Side-chain changes in a nanobody against a thioredoxin-like fold protein

The target is a thioredoxin-like fold domain-containing protein from a marine sediment metagenome.

Target sequence: MNETSEENKPERKIIILDSDECPPCEQIKRANKEKIESGEIKVLAVTSDEALELLEKAGAPDKIKYPAALVEDDKGVRVCDIYHSEDITLVACGNEIIAIREPPEEELAIPQPEEPPQSPSH

Starting nanobody, numbered sequentially along the chain: QLQLVESGGGLVQAGGSMRLSCAASGSISRYFMGWHRQAPGKQRELVAAIYKEIIIYDDSVKGRFTISRDNTKNTVYLQMNSLKVEDTAVYYCARIYFRGGGAGTYWGQGTQVTVSS

This is the structural model for those sequences.
Amino acid sequence: MNETSEENKPERKIIILDSDECPPCEQIKRANKEKIESGEIKVLAVTSDEALELLEKAGAPDKIKYPAALVEDDKGVRVCDIYHSEDITLVACGNEIIAIREPPEEELAIPQPEEPPQSPSH
Amino acid sequence: QLQLVESGGGLVQAGGSMRLSCAASGSISRYFMGWHRQAPGKQRELVAAIYKEIIIYDDSVKGRFTISRDNTKNTVYLQMNSLKVEDTAVYYCARIYFRGGGAGTYWGQGTQVTVSS
């Protein structure tokens, strides 16, 4: 039974932490407006009770560099960095990089070659 | 298919510096490019990546390594300063791409970096 296979994608919750006086946070929210409005990406004020609970669950340090995100999945809650430009938004959790907003497919036109898996065992 | 060839590796004393180069067979200006490394018996890990103004570093190299690129030469660089013995690894240049919210890579052949104490 392949519960984590291609047909059963693990549910992943991506939460943008919204901090006061954070111009990059505003840029990230604008760039991801559609996913925020649909609920695919959640936004929490960093001072909210929910954000504080999740930060504690993640074992977050007392000081966090903003902009930041939380990622919740079957491995728990993690504090992650956000990287953003005009055409891409990335969430980086250690060696795992999650593209939450990508350039149009034609700009990322990746040839369809046989590719090595991105795995620790390579 | 984009071909990537790494160079610049070798033997260096701890505390020293080294610059790696990655020559690409074509334009890299629109690609997310990066460096990974694999120490003997260890898993391959991301070292640094660059896409336009976005630059990502692994925490273990932050402040010591600098990634850059020259789009006119289709070349990506990794300047490594304050080298430590634990930086010993084969360093791979990579083109990173995204599918289905995840990331994948295309690798070069690698260049050995050995840091002696």

Every structure here, and every verdict on whether a change strengthens, weakens or preserves binding, is computed rather than measured.

1. E53D shortens an acidic side chain in the binder's CDR2 that grazes target H84, S85 and E86. All told, the variant is predicted to bind much like the starting design, which remains the best so far. D53 has no lasting contact, suggesting that those light touches contribute little.

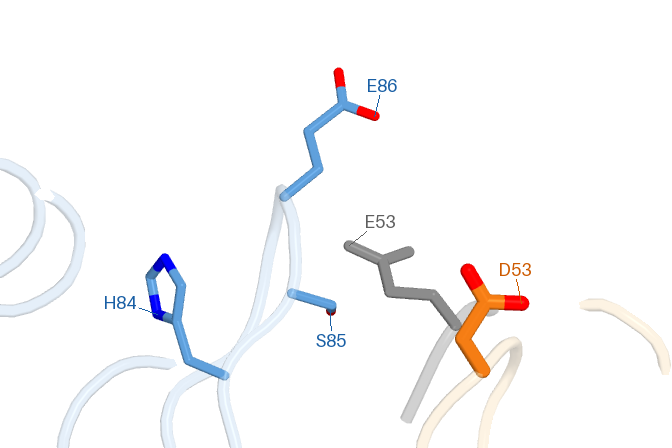
E53D beside target H84, S85 and E86, with the old side chain in gray, the new one in orange and target residues in blue. Each close-up shows one of several predicted models, with close polar atoms joined by dashes; some don't hold up in repeat predictions, and the text doesn't count them.

2. Y97F removes the hydroxyl from a CDR3 tyrosine that has no settled contact with the target. With this change introduced, predicted affinity holds steady, and Y97 stays. The phenylalanine finds no partner either, so the hydroxyl appears to matter little here.

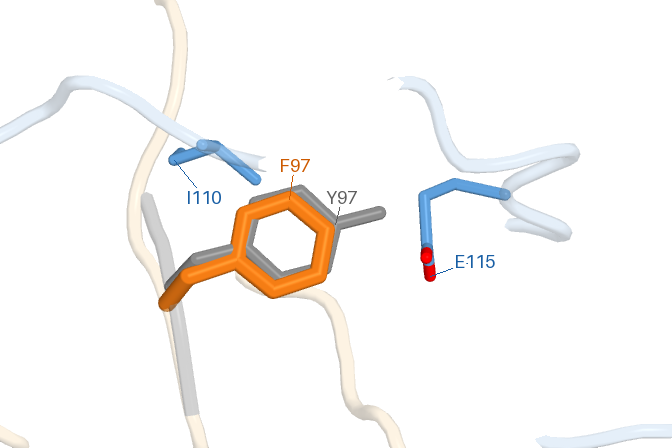
Y97F with target I110 and E115.

3. G102D puts an acidic side chain on a CDR3 glycine that makes no regular contact. Carrying G102D, the binder is predicted to bind better than the best design so far, and the change is kept. D102 forms a salt bridge with target R12. This pairing of opposite charges, which glycine cannot offer, probably accounts for the gain.

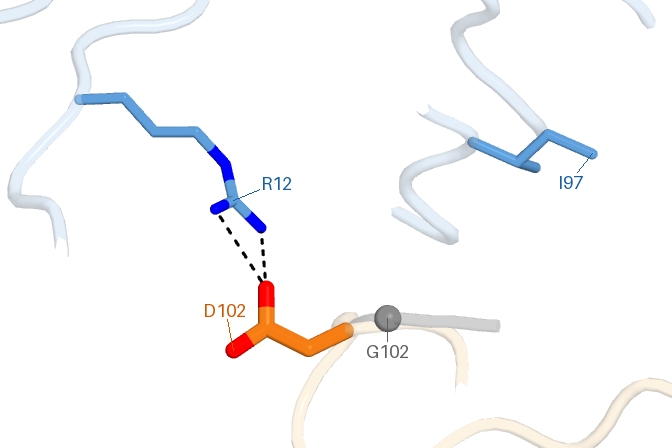
G102D with target R12 and I97.

4. R99P replaces a CDR3 arginine that brushes target E102 and I110. The modelled complex appears far less stable than that of the best design so far, so R99 stays. P99 rests against target E102 and L108, contacts that do not explain the loss. Proline restricts the backbone and lacks an amide hydrogen, which may strain the loop.

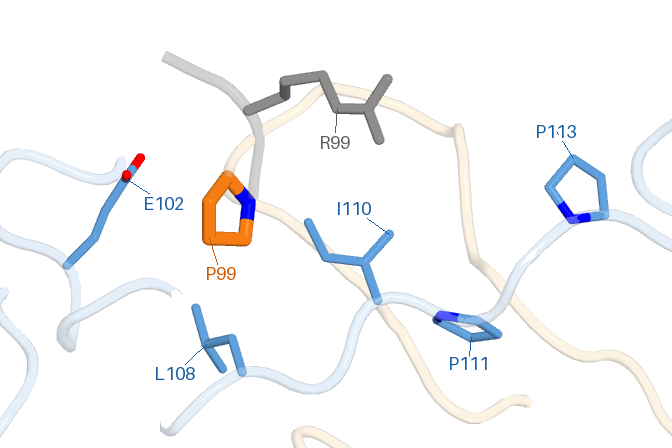
R99P with target E102, L108 and I110.

5. T105Y swaps a CDR3 threonine with no consistent target contact for a large aromatic residue. The variant is expected to bind the target more strongly, and T105Y joins G102D in the best design so far. Y105 only just reaches target N95. The longer side chain may help cover the edge of the interface, though so light a contact is an incomplete explanation.

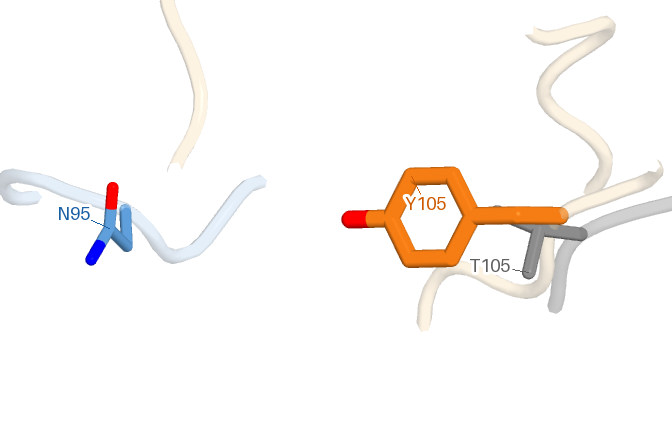
T105Y with target N95.

6. Y106F takes the hydroxyl off a CDR3 tyrosine that skims target P116. Computed affinity is about unchanged, and Y106 is retained. F106 has no stable contact. Elsewhere, binder R30 gains a hydrogen bond to the backbone of target E106 and binder R95 settles against target P111, while binder F32 leaves target I88. These adjustments may offset one another.

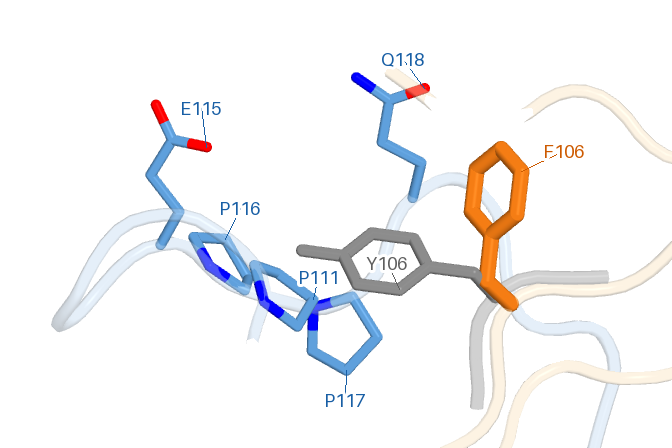
Y106F with target P111, E115 and P116.

7. Y31N+I96V shrinks a CDR1 residue and a CDR3 residue, neither in sustained contact with the target. Carrying both, the binder is predicted to bind like the best design so far, and neither is adopted. The new side chains also stay clear of the target. Binder A103 gains packing and a backbone-to-backbone hydrogen bond with target I97, apparently without net benefit.

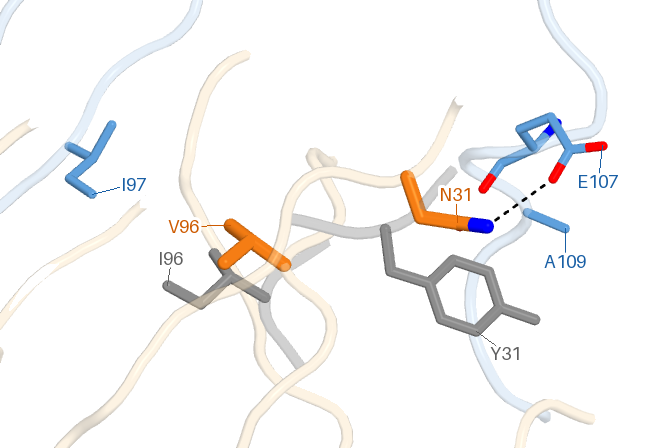
Y31N+I96V with target I97, E107 and A109.

8. Y51W+Y106P replaces two binder tyrosines. Y51, in CDR2, lies against target D87 and I88 and hydrogen-bonds to that aspartate, while Y106 lightly touches target P116. The modelled complex appears much less stable, and the pair is dropped. W51 contacts target D87, I88 and P103 but lacks the hydrogen bond, and P106 holds no contact. The binder shifts, and its F98 loses target I97. The missing bond, the bulkier ring or the proline's rigid backbone could each be responsible.

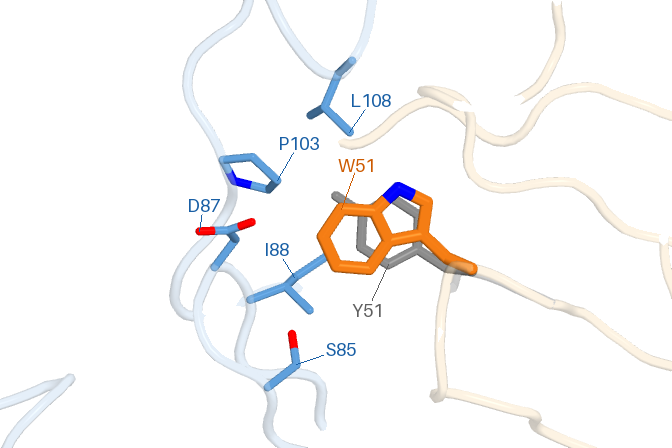
Y51W with target D87, I88 and P103.

9. F98Y adds a hydroxyl to the CDR3 ring that sits on target L90, I97 and A99, all nonpolar strand residues. Overall, the variant is predicted to bind more weakly, so F98 stays. Y98 keeps those partners, adds target I98 and hydrogen-bonds to the backbone of target I97. The binder also moves, bringing its I56 onto target I97 and its D102 near the like-charged target E96. Accommodating a polar group on this patch may cost more than the new bond returns.

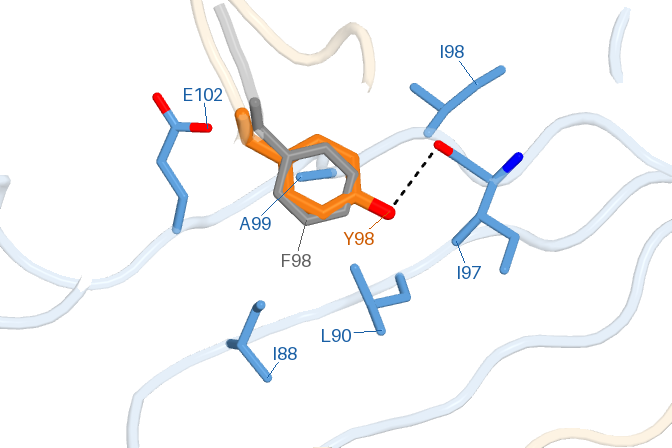
F98Y with target L90, I97, I98 and A99.

10. E53T removes the charge from the CDR2 glutamate, which here just grazes target S85. With threonine in place, predicted affinity stays level, and E53 is retained. T53 makes no persistent contact, and binder F32 slips off target I88. As with E53D, the position seems peripheral.

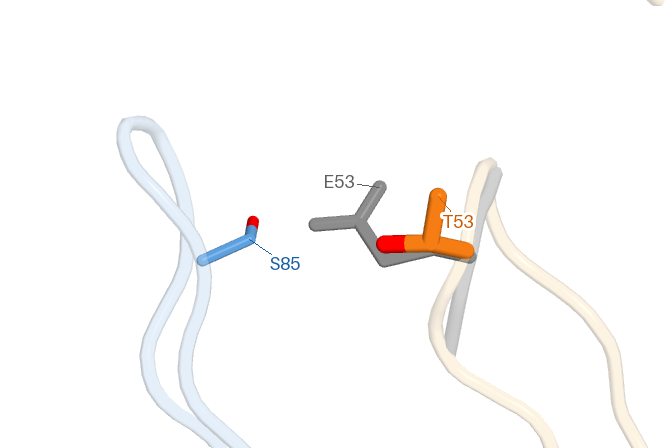
E53T with target S85.

11. F32M+R95V changes a CDR1 ring that lies on target I88 and L90, and a CDR3 arginine that brushes target A109 and I110. Carrying the pair, the binder is expected to bind better than the best design so far, and both changes go forward. In a shifted pose, M32 keeps target L90, V95 meets target P111, and binder Y97 gains target I110. A closer nonpolar fit to this target loop is a plausible reason, but neither change can be credited alone.

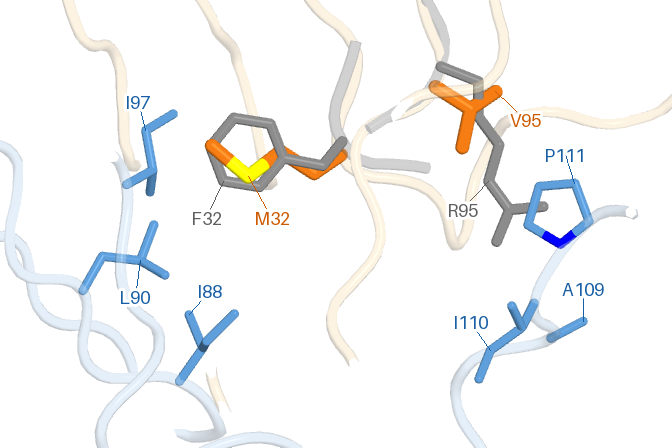
F32M+R95V with target I88, L90, I110 and P111.

12. Y97R+F98Y alters adjacent CDR3 rings. Y97 now rests on target I110 and P111, and F98 on target I88, L90, I97, A99 and E102. The computed complex looks less stable, and the pair is set aside. R97 lies along target L108 and I110, while Y98 trades target I88 for I98 and again bonds to the backbone of target I97. The pose moves, adding contact between binder I56 and target I97 and a hydrogen bond from the binder's G100 backbone to target E102. Variant 9 makes F98Y the likelier cause, although Y97R may contribute.

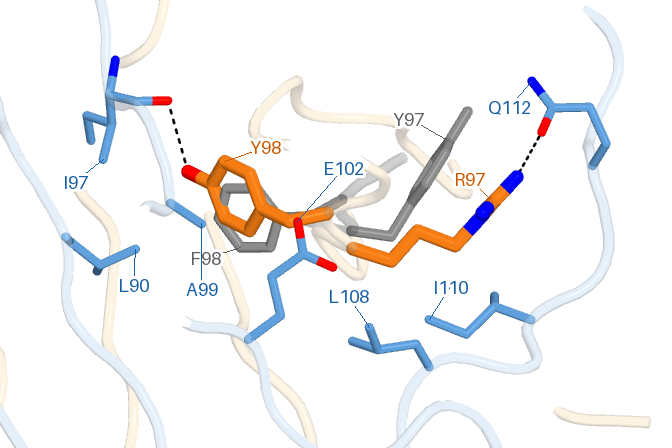
Y97R+F98Y with target L90, I97, L108 and I110.

13. I55V+Y106N trims a CDR2 isoleucine that skims target Y83 and replaces the CDR3 tyrosine now lying on target P111. On balance, the variant is predicted to bind no differently, and it is not taken forward. V55 still skims target Y83, N106 has no firm contact, and the binder shifts, parting its V95 from target P111. These particular contacts with the proline seem dispensable.

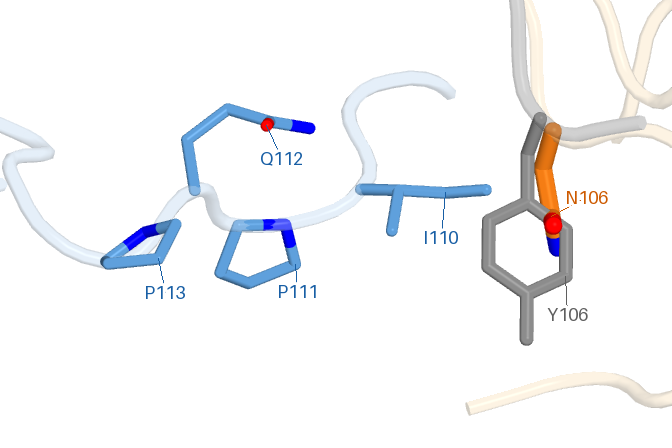
Y106N with target I110, P111, Q112 and P113.

14. Y106W enlarges the binder ring that rests on target P111. With tryptophan introduced, modelled affinity holds steady, and Y106 remains. W106 leans on target I110 instead, and binder V95 loses target P111. This stretch of target loop appears to accept several packing arrangements about equally.

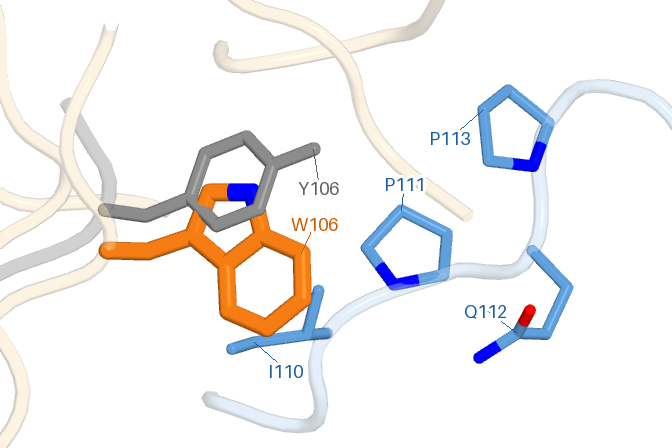
Y106W with target I110 and P111.

15. Y31L+Y97F replaces two binder tyrosines, the first against target P111 and the second against target I110 and P111. The binder is expected to bind about as well as the best design so far, which stands. L31 contacts target A109, F97 contacts target I110 and P113, and binder I54 loses target L90. One set of nonpolar contacts probably substitutes for another.

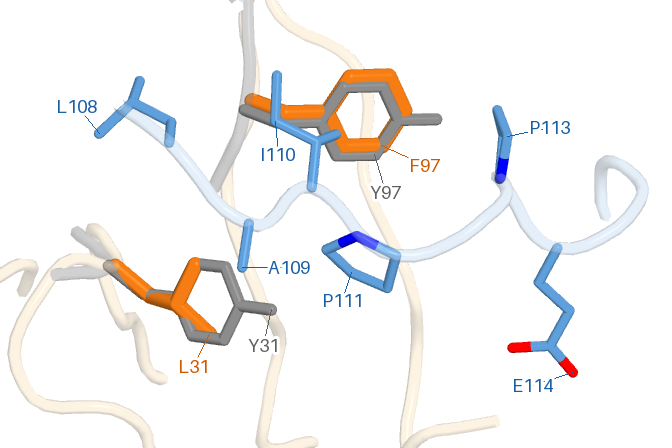
Y31L+Y97F with target A109, I110, P111 and P113.

16. F98G removes the CDR3 side chain that spans target I88, L90, I97, A99 and E102. Carrying F98G, the modelled complex appears far less stable, and F98 is retained. G98 merely grazes target E102, and binder D102 loses a salt bridge that it makes with target K9 in the best design so far. Uncovering the hydrophobic patch is the likely main cost, and glycine may also loosen the loop.

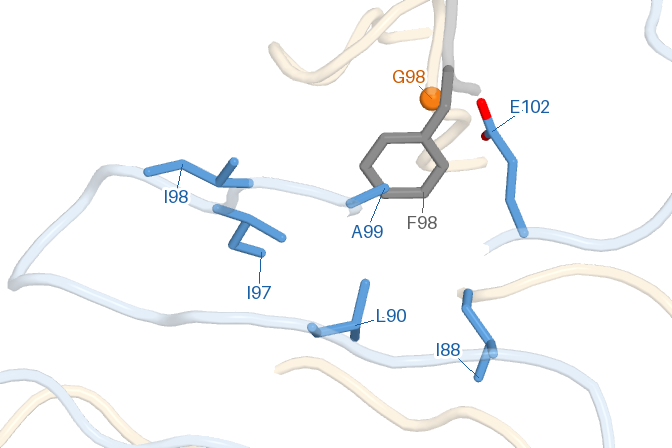
F98G with target I88, L90, I97, A99 and E102.

17. Y97F is tried alone again, now that the binder's tyrosine lies on target I110 and P111. All told, predicted binding is about the same, and Y97 stays. F97 keeps no steady partner, and the salt bridge from binder D102 to target K9 disappears. Losing that bridge is therefore unlikely to explain the large drop with F98G.

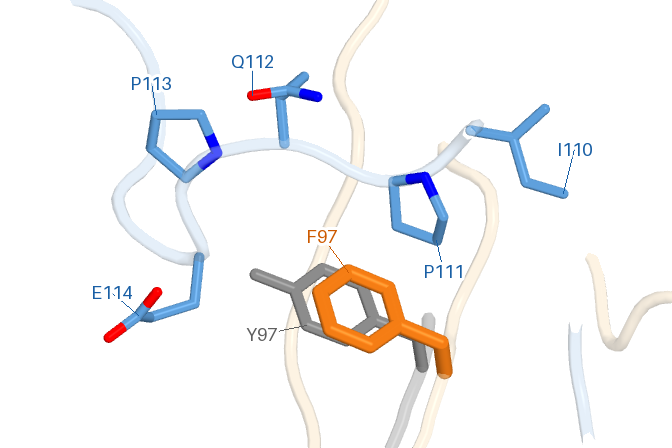
Y97F with target I110, P111 and P113.

18. K52Q puts a neutral amide in place of the CDR2 lysine that forms a salt bridge with target D87. Computed affinity is essentially unchanged, and K52 is kept. Q52 only brushes target S85 and D87. The bridge seems to add little, perhaps because water solvates the separate charges nearly as well.

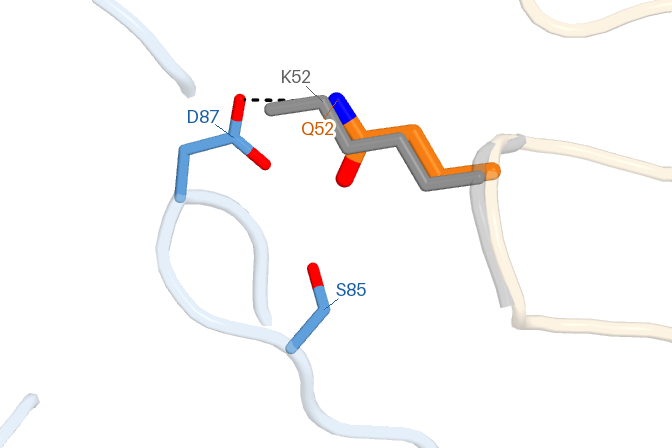
K52Q with target S85 and D87.

19. Y105D exchanges the CDR3 ring that lightly touches target N95 for a short acidic side chain. Carrying Y105D, the binder is predicted to bind worse than the best design so far, so Y105 stays. D105 has no lasting contact. Both threonine and aspartate fare worse than tyrosine here, suggesting that size or aromatic character helps, although the contacts do not show how.

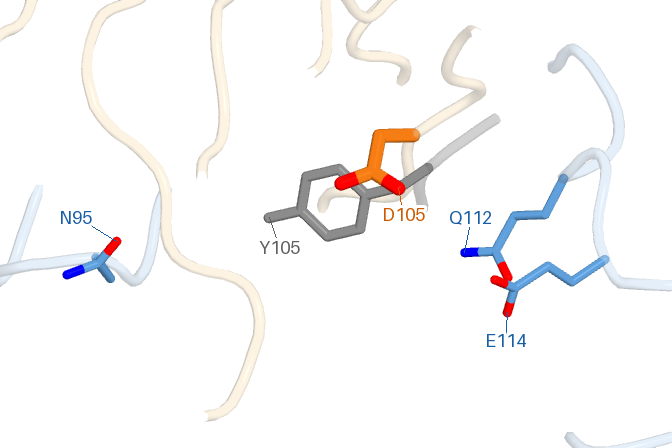
Y105D with target N95, Q112 and E114.

The best design overall carries F32M+R95V+G102D+T105Y. It is predicted to bind far better than the starting design, and its interface is modelled with confidence.

Final sequence: QLQLVESGGGLVQAGGSMRLSCAASGSISRYMMGWHRQAPGKQRELVAAIYKEIIIYDDSVKGRFTISRDNTKNTVYLQMNSLKVEDTAVYYCAVIYFRGGDAGYYWGQGTQVTVSS

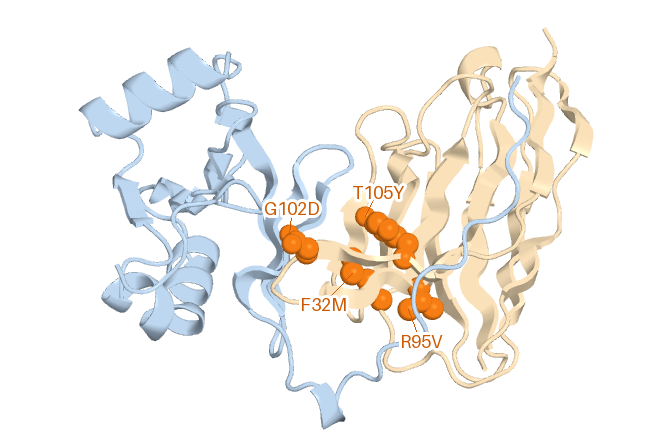
The whole final complex, with the target in pale blue, the binder in pale orange and the side chains that differ from the start as orange spheres.

The predictions favor a binder that covers the target's nonpolar strand residues I88, L90, I97 and A99. Binder F98 is central to this, and its plain ring does better than tyrosine and far better than glycine. In CDR2, Y51 supplies packing and a hydrogen bond at target D87 and is worth preserving, though it is only ever changed alongside Y106P. Binder I54 and I56 on target Y83, L46 on target I97, and the backbone pairing of binder G101 with target A99 extend the modelled interface but are untested.

Around this core, the predictions favor an aspartate at binder position 102, within reach of target R12, a tyrosine at 105, and methionine at 32 together with valine at 95. Binder positions 31, 52, 53, 55 and 96 tolerate the replacements tried, 97 accepts phenylalanine, and 106 accepts phenylalanine, tryptophan or asparagine. The predictions argue against removing or hydroxylating the ring at 98, proline at 99, aspartate at 105, and the combination Y51W+Y106P.